# Side-chain requirements of a nanobody against an Oceanobacillus peptidase

The target is a peptidase from Oceanobacillus, possibly a single domain of the full protein.

Target sequence: MGSLILSGGGGPKETLEINKYFVQNIDISKPLLYLPIAGNPDYRTYESSYDYMNNVFNPLGINEITMWVDIENKNIEDMKQFSAVYISGGNTFSLLNDLKSARFDAVLSQFLLEGGTIFGQSAGAIIFGNHIKILPDVNLNNVGLKNFNALNRVKNCCIWCHYKKEDHEMIEEAVIEYGHPIIAIPDGTAVILTDNRIRVIGSEPAYLFEEDKKELLTEETLNKMSSC

The binder is a nanobody (VHH) with the starting sequence: QVQLQESGGGLVQAGGSLRLSCAASGSFGSIIRDGWYRQAPGKQRELVAAILDDGSTDYANSVKGRFTISRDNAANTVYLQMNSLKPEDTAVYYCNVIAELRGGGFEDYWGQGTQVTVSS

A model of the two together, with the target as the first chain:
Amino acid sequence: MGSLILSGGGGPKETLEINKYFVQNIDISKPLLYLPIAGNPDYRTYESSYDYMNNVFNPLGINEITMWVDIENKNIEDMKQFSAVYISGGNTFSLLNDLKSARFDAVLSQFLLEGGTIFGQSAGAIIFGNHIKILPDVNLNNVGLKNFNALNRVKNCCIWCHYKKEDHEMIEEAVIEYGHPIIAIPDGTAVILTDNRIRVIGSEPAYLFEEDKKELLTEETLNKMSSC
Amino acid sequence: QVQLQESGGGLVQAGGSLRLSCAASGSFGSIIRDGWYRQAPGKQRELVAAILDDGSTDYANSVKGRFTISRDNAANTVYLQMNSLKPEDTAVYYCNVIAELRGGGFEDYWGQGTQVTVSS
């Protein structure tokens, strides 16, 4: 099976350890697929987003990056040229909507099953949780998404990115309201899932929130999770 | 909530220098873009300089070679070094920050503006 890398966010310096791990664990003789579709081209053009990816990954040994801004009619056969996919951050509601509309959520799931690696940054990480209904700003759902169920690759947990300790009470409330554990990932930290194993790498720990407790996220704490 | 505090404006003779600062505070994720815009009386707001989180920069042609944008990530502060100032640089200068929100998403934020006046 492939690997799923869920980054809490951060700029290139904050994510350097994560980016190095990613490059070291993929076949760099194949192009990297880059999906900037969570982004807003009014804030950063797709050309600038592409240049950003080259600036970050060329020094690490990635020399060919393919960017798809339109995923309609892309299927698993189109994925065979890639060993890895990078999904950048932005609007999680529009990202999930676009993936589902194109049935590309199923393509990403199949890519993982076939041994591919996916790096999800911020919104690109959140979509691998159980659902995205825990996100605090409902006004970001400007596309009118009605089905908040996501790809659910982390034992029914939801994903909270850019975690800071000030979020603690809000996350506790979301666990109670929606009934799913939440994995909270700070900037500069990633959760890695490979073959039913979990690792946390980066500058700070990640945390597992359940109804009545918060713990460091480890393979042990995730496996001992109350399934109530 | 992000708050932006600009400082460093004022009155200066033509040919002089000023350094503008914009400090970001509050509750936010990663900052992905900082920018300085300016608005002269009777004119539309225009981009002066921008810096992305990877360090790449963009400048308006009218300031290229004279102005330098830079960022102190530890202080969440962006600077605009303005050299060889001309009377036509007279404007209110606004800081703009695009930041990721906690839990995901992007928002842009604007400072209150700082006046720069270049006398002949």

Numbering is sequential along each chain and follows no antibody scheme. The target site consists largely of loops. It includes an aromatic and basic patch (Y43, R44, Y52), a polar stretch from G90 to T92, a hydrophobic group (I134, L135, P136, L140) and a partly charged region around H162. All structures and binding effects described here are computed, and none is measured. Each candidate is made from the best design so far, called the working design.

## 1. D to G at position 53

Binder D53, in CDR2, forms a salt bridge with target R44. The predicted consequence of replacing it with G is weakened binding. The candidate cannot be placed reliably on the target, so its contacts are unknown. Loss of the charge pair and a more flexible loop are both plausible causes, and D53 stays.

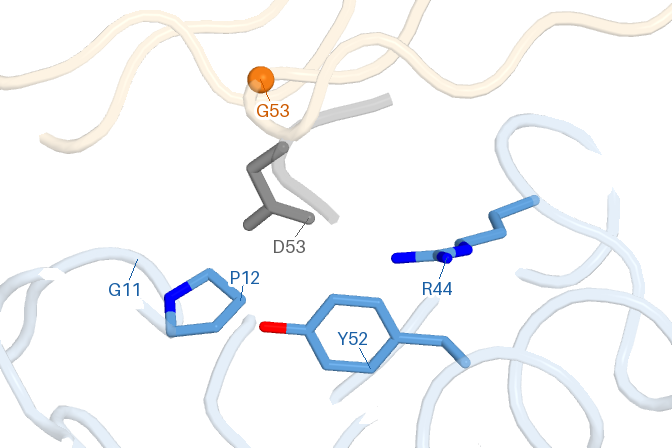
D to G at position 53, with the old side chain in gray, the new residue in orange and target G11, P12, R44 and Y52 in blue. Here and below, any dashes link polar atoms that lie close in one sampled model; the text follows the consensus of the predictions, so the two can differ.

## 2. G to Q at position 29

Binder G29, in CDR1, only grazes target H162. If the edit to Q goes ahead, the working design is expected to remain the better binder. No dependable pose emerges. The loop may need the backbone freedom of glycine or lack room for a longer side chain, and the edit is dropped.

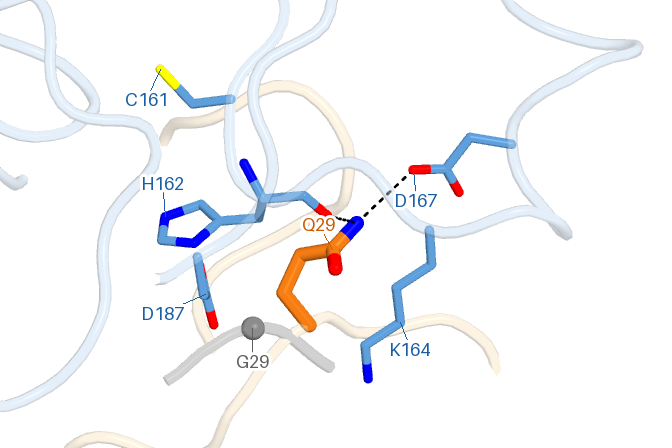
G to Q at position 29, with target C161, H162, K164, D167 and D187.

## 3. F to L at position 28

Binder F28, also in CDR1, makes marginal contact with target K164. With L in its place, the modelled association seems to hold. L28 forms a backbone hydrogen bond to K164, and binder R33 comes to rest against target Y43. The aromatic ring appears dispensable, but the edit brings no clear gain and is not adopted.

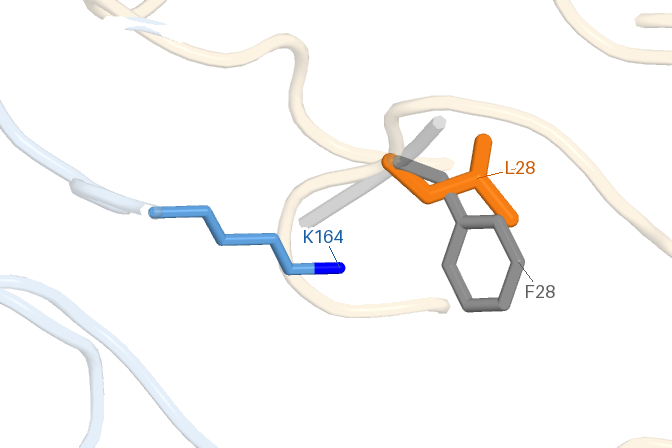
F to L at position 28, with target K164.

## 4. L to T at position 101

Binder L101, in CDR3, lies against target L140. The candidate with T is predicted to be a hit comparable to the working design. The smaller, more polar residue merely brushes target L140 and H162, which suggests that this hydrophobic contact contributes little. L101 is retained.

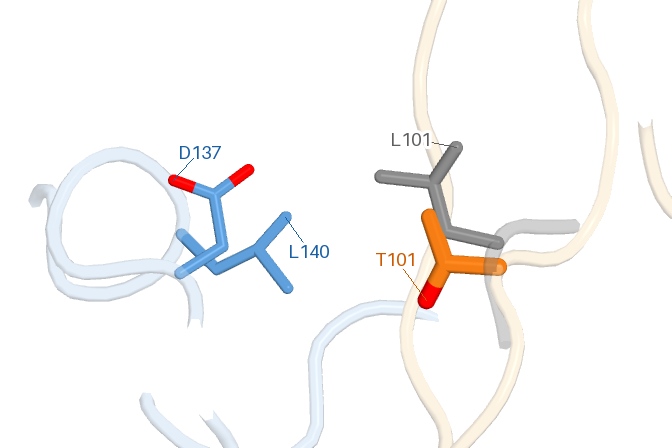
L to T at position 101, with target D137 and L140.

## 5. D to P at position 54

Binder D54, in CDR2, rests on target Y52. Owing to the edit to P, the complex is predicted to weaken. Its geometry is too uncertain for contacts to be assigned. Proline removes a negative charge and restricts the backbone, either of which could disturb CDR2, and D54 remains.

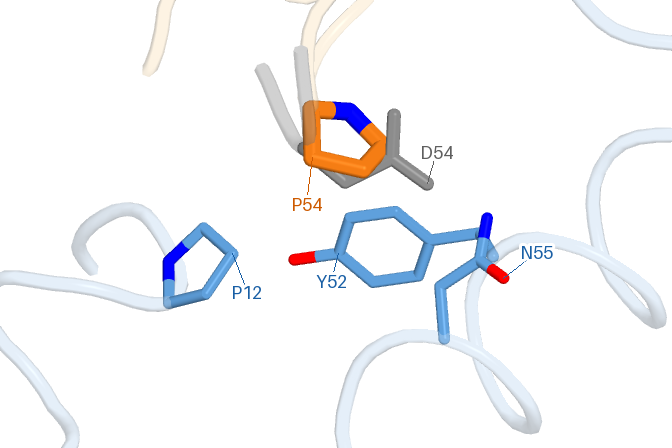
D to P at position 54, with target P12, Y52 and N55.

## 6. G to A at position 104

Binder G104, in CDR3, sits loosely among target G90, T92, S122, I126, L140 and H162. The computed consequence of the edit to A is greatly strengthened binding, and this candidate becomes the working design.

A104 packs against target L140, while binder G103 gains hydrogen bonding to target T92, including a link between the backbones. Binder S30 loses its hydrogen bond to target D187, E100 stops packing against target H162, and R102 is no longer near the like charge of target K164. The added methyl group probably fills unused space and steadies the loop, although the relief of repulsion may also contribute.

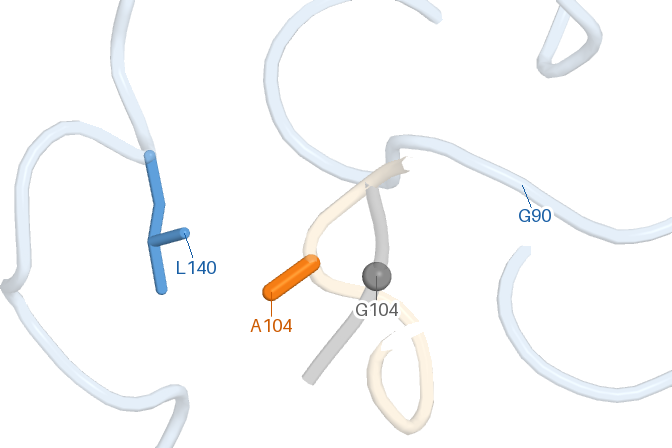
G to A at position 104, with the earlier binder superposed on the new pose beside target G90 and L140.

## 7. L to F at position 52

In the working design, binder L52 of CDR2 has only a glancing contact with target S48. If F replaces it, the working design is predicted to be outperformed, so the edit is carried forward.

F52 packs against target R44, plausibly because an aromatic face suits the flat, positive guanidinium group. Binder R33 gains a hydrogen bond to the backbone of target Y43, S56 gains one to R44, and E100 settles against target G90. These gains apparently outweigh the loss of packing between binder D108 and Y43, and of the contacts of binder R102 with target H162 and D167, the latter a salt bridge.

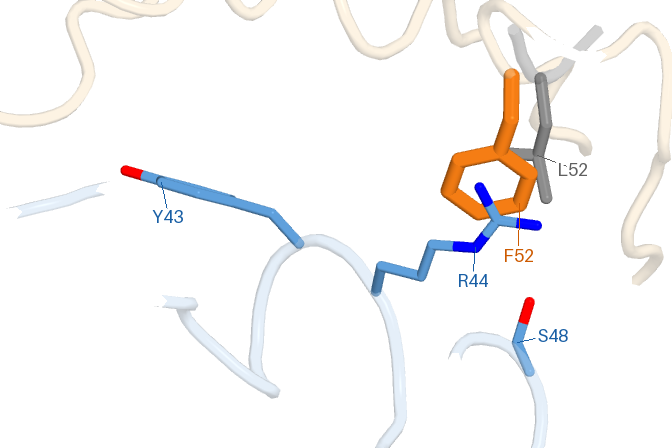
L to F at position 52, with target Y43, R44 and S48.

## 8. D to V at position 54

Binder D54 now contacts target P12 and Y52 and forms a salt bridge with R44. With V here, the computed association seems to deteriorate. V54 keeps only the Y52 contact. Binder F52 and S56 lose their interactions with R44, and R33 loses its hydrogen bond to target Y43. The carboxylate may hold R44 in place for its other partners, a reading consistent with the proline result. D54 is kept.

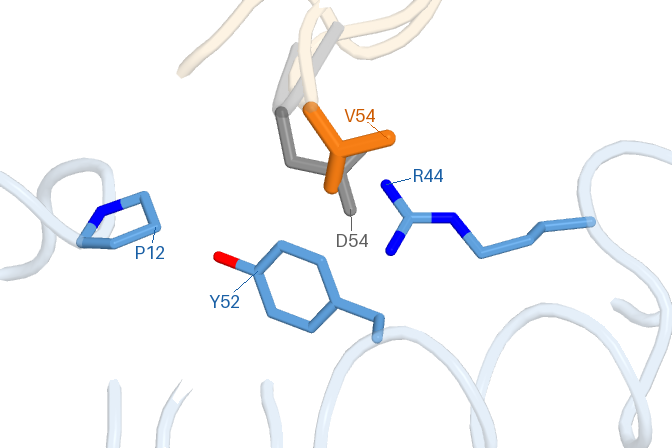
D to V at position 54, with target P12, R44 and Y52.

## 9. R to Y at position 33

Binder R33, in CDR1, lies along target Y43 and hydrogen-bonds to its backbone. The candidate with Y is predicted to be a far weaker hit than the working design and is discarded. Y33 scarcely reaches Y43, and the backbone hydrogen bond between binder G105 and target G90 disappears. A rigid ring probably cannot reproduce the way arginine combines flexible reach with a hydrogen-bond donor at its tip.

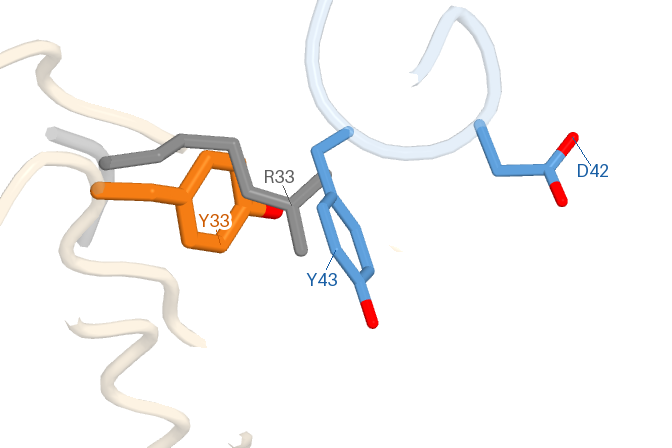
R to Y at position 33, with target D42 and Y43.

## 10. E to D at position 100 and F to Y at position 106

Both edits lie in CDR3. Binder E100 contacts target G90 and hydrogen-bonds to S122 and H162, while binder F106 nestles among target G39, N40, Y43 and G90. Following the edits to D and Y, the modelled complex stays about as stable as before.

Y106 keeps the same partners, whereas the shorter D100 only skims those of E100. Binder R102 gains a hydrogen bond to the backbone of target I134, and A104 meets target L135. Gains may offset losses, but the effects of the edits cannot be separated. Neither is adopted.

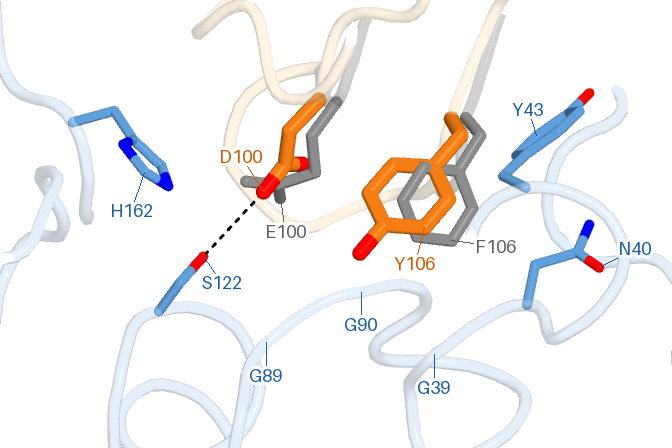
E to D at position 100 and F to Y at position 106, with target G39, N40, Y43, G89, G90, S122 and H162.

## 11. I to W at position 98

Binder I98, in CDR3, packs against target Y43. The expected consequence of the edit to W is weakened binding. W98 reaches target N40 as well as Y43, and binder D108 gains packing and a hydrogen bond with Y43. However, binder F106 loses its Y43 contact, and G105 its backbone bond to target G90. The bulky indole may crowd out a more useful arrangement, so I98 stays.

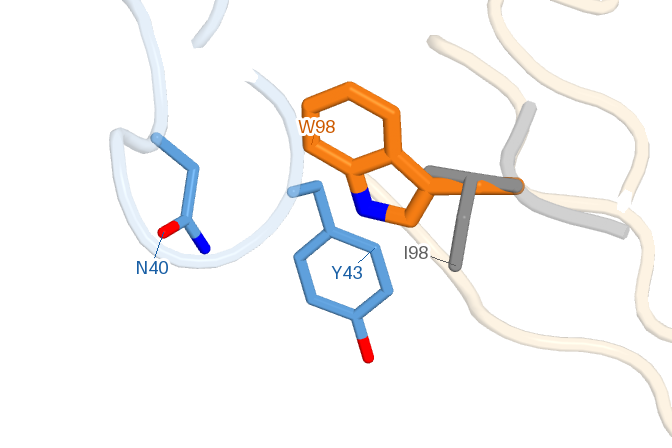
I to W at position 98, with target N40 and Y43.

## 12. G to N at position 105 and F to A at position 106

Binder G105 pairs backbone to backbone with target G90, and F106 contacts target G39, N40, Y43 and G90. If the edits to N and A go ahead, the working design is predicted to be much the better binder. No reliable bound arrangement is found. Removing the ring could leave a cavity, and replacing glycine could strain the loop, but neither effect is isolated. Both edits are dropped.

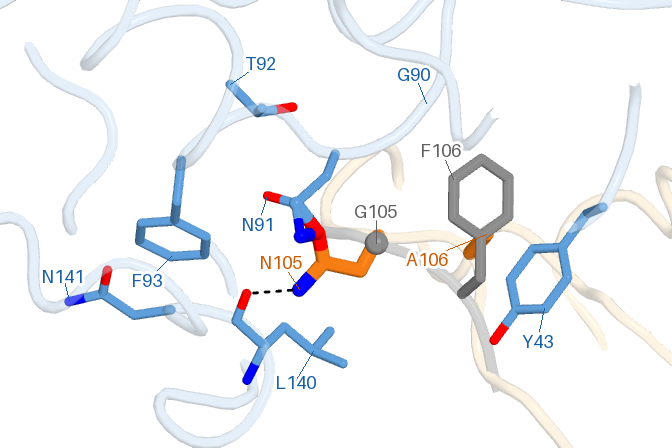
G to N at position 105 and F to A at position 106, with target Y43, G90, N91, T92, F93, L140 and N141.

## 13. S to G at position 56

Binder S56, in CDR2, hydrogen-bonds to target R44. With G substituted, the predicted association seems to hold. G56 has no persistent target contact. Elsewhere, binder R102 gains a hydrogen bond to the backbone of target I134, and G105 loses its bond to target G90. The serine hydroxyl appears inessential, though the working design is left unchanged.

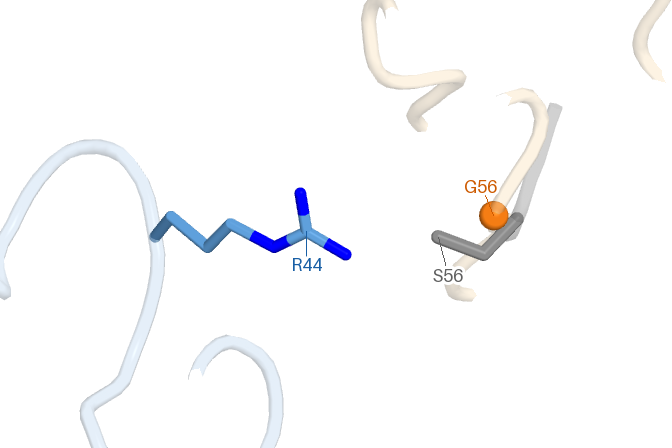
S to G at position 56, with target R44.

## 14. A to L at position 104

Binder A104 at this stage rests against target P136. The candidate with L is computed to be a weaker hit than the working design. L104 contacts target L135, P136 and L140 and makes a backbone hydrogen bond to N91, yet binder R102 loses its packing against P136. Taken with the earlier gain over glycine, this suggests a space that suits a methyl group and admits leucine only at a cost to the loop. A104 is retained.

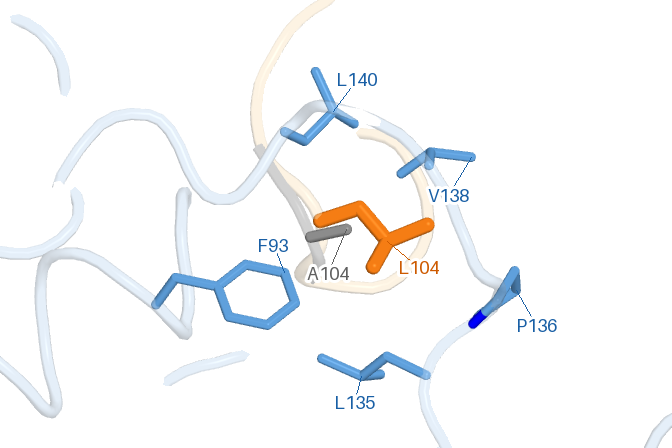
A to L at position 104, with target F93, L135, P136, V138 and L140.

## 15. R to L at position 33

Binder R33 engages target Y43 through packing and a hydrogen bond to its backbone. Owing to the edit to L, the modelled complex weakens. L33 makes no lasting target contact, and binder E100 loses its hydrogen bond to target S122. Binder R102 exchanges target W160 for H162 and a salt bridge with D167. Like tyrosine, leucine seems unable to replace the reach and bonding of arginine, which stays.

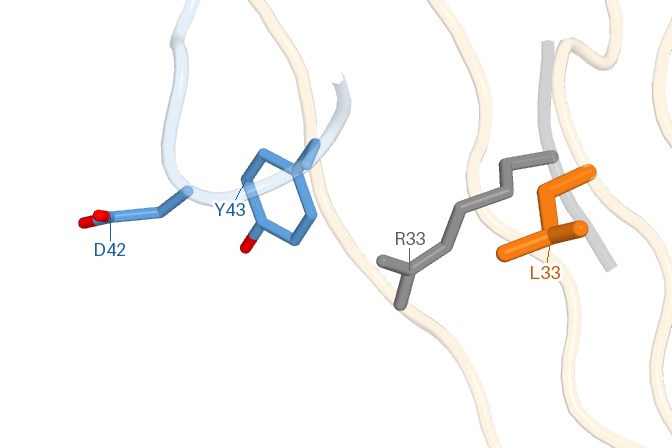
R to L at position 33, with target D42 and Y43.

## 16. S to A at position 56 and E to Q at position 100

Binder S56 hydrogen-bonds to target R44, while E100 touches target G90 and hydrogen-bonds to S122 and H162. The predicted consequence of the edits to A and Q is strengthened binding, and both enter the working design.

A56 only brushes R44. Q100 still lies against G90 and now hydrogen-bonds to its backbone instead of to S122 and H162, while binder A104 gains contact with target L135. A neutral amide can donate a hydrogen bond and is less costly to bury than a carboxylate. This may explain the gain, but neither edit is tested alone.

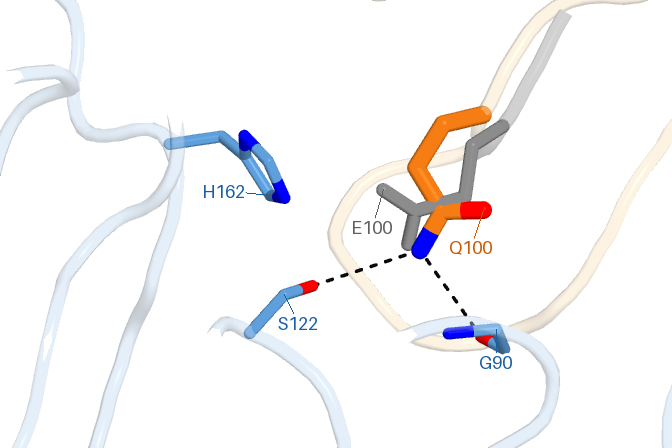
E to Q at position 100, with target G90, S122 and H162.

## 17. L to F at position 101

Binder L101 still packs against target L140. After the edit to F, the complex is expected to stay about as stable as before. F101 lies against target P136 instead, and binder A104 gains a backbone-to-backbone hydrogen bond with target T92. As with threonine, the position appears tolerant, and the edit is not taken up.

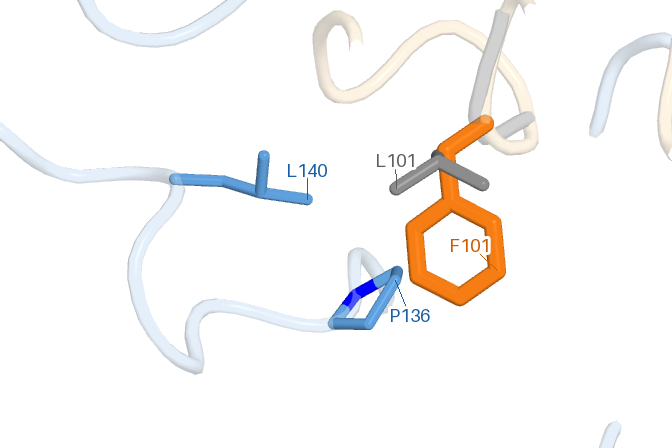
L to F at position 101, with target P136 and L140.

## The final design and the preferences of the target

The best design overall is candidate 16, which is predicted to bind far better than the starting nanobody. It carries L to F at position 52, S to A at position 56, E to Q at position 100 and G to A at position 104, and its interface is modelled with confidence.

Final sequence: QVQLQESGGGLVQAGGSLRLSCAASGSFGSIIRDGWYRQAPGKQRELVAAIFDDGATDYANSVKGRFTISRDNAANTVYLQMNSLKPEDTAVYYCNVIAQLRGAGFEDYWGQGTQVTVSS

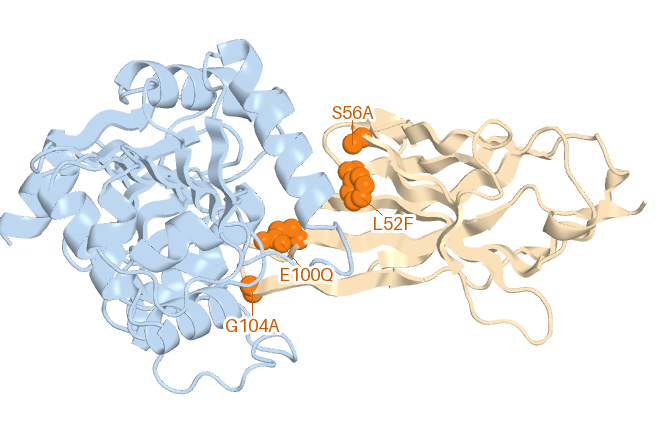
The whole final complex, with the target in pale blue, the binder in pale orange and the side chains that differ from the start as orange spheres.

Against target Y43 and R44, the predictions favor a binder with the long, hydrogen-bonding R at position 33, an aromatic F at 52 and an acidic D at 54. They also prefer D to G at 53 and the moderately sized I to W at 98.

In CDR3, they favor a backbone that hydrogen-bonds to target N91 and T92 from positions 103 and 104, with the small A104 against target L135 and P136. Binder R102 adds contacts with target I134, P136 and W160. An aromatic ring at 106 and a neutral Q at 100, the latter together with A56, are supported only by paired edits. Binder positions 28, 56 and 101 tolerate the substitutions examined.

The predictions disfavor Y or L at 33, P or V at 54, Q at 29, N105 combined with A106, and extra bulk at 98 or 104. At those last two positions, a larger side chain touches more of the target yet lowers the expected affinity.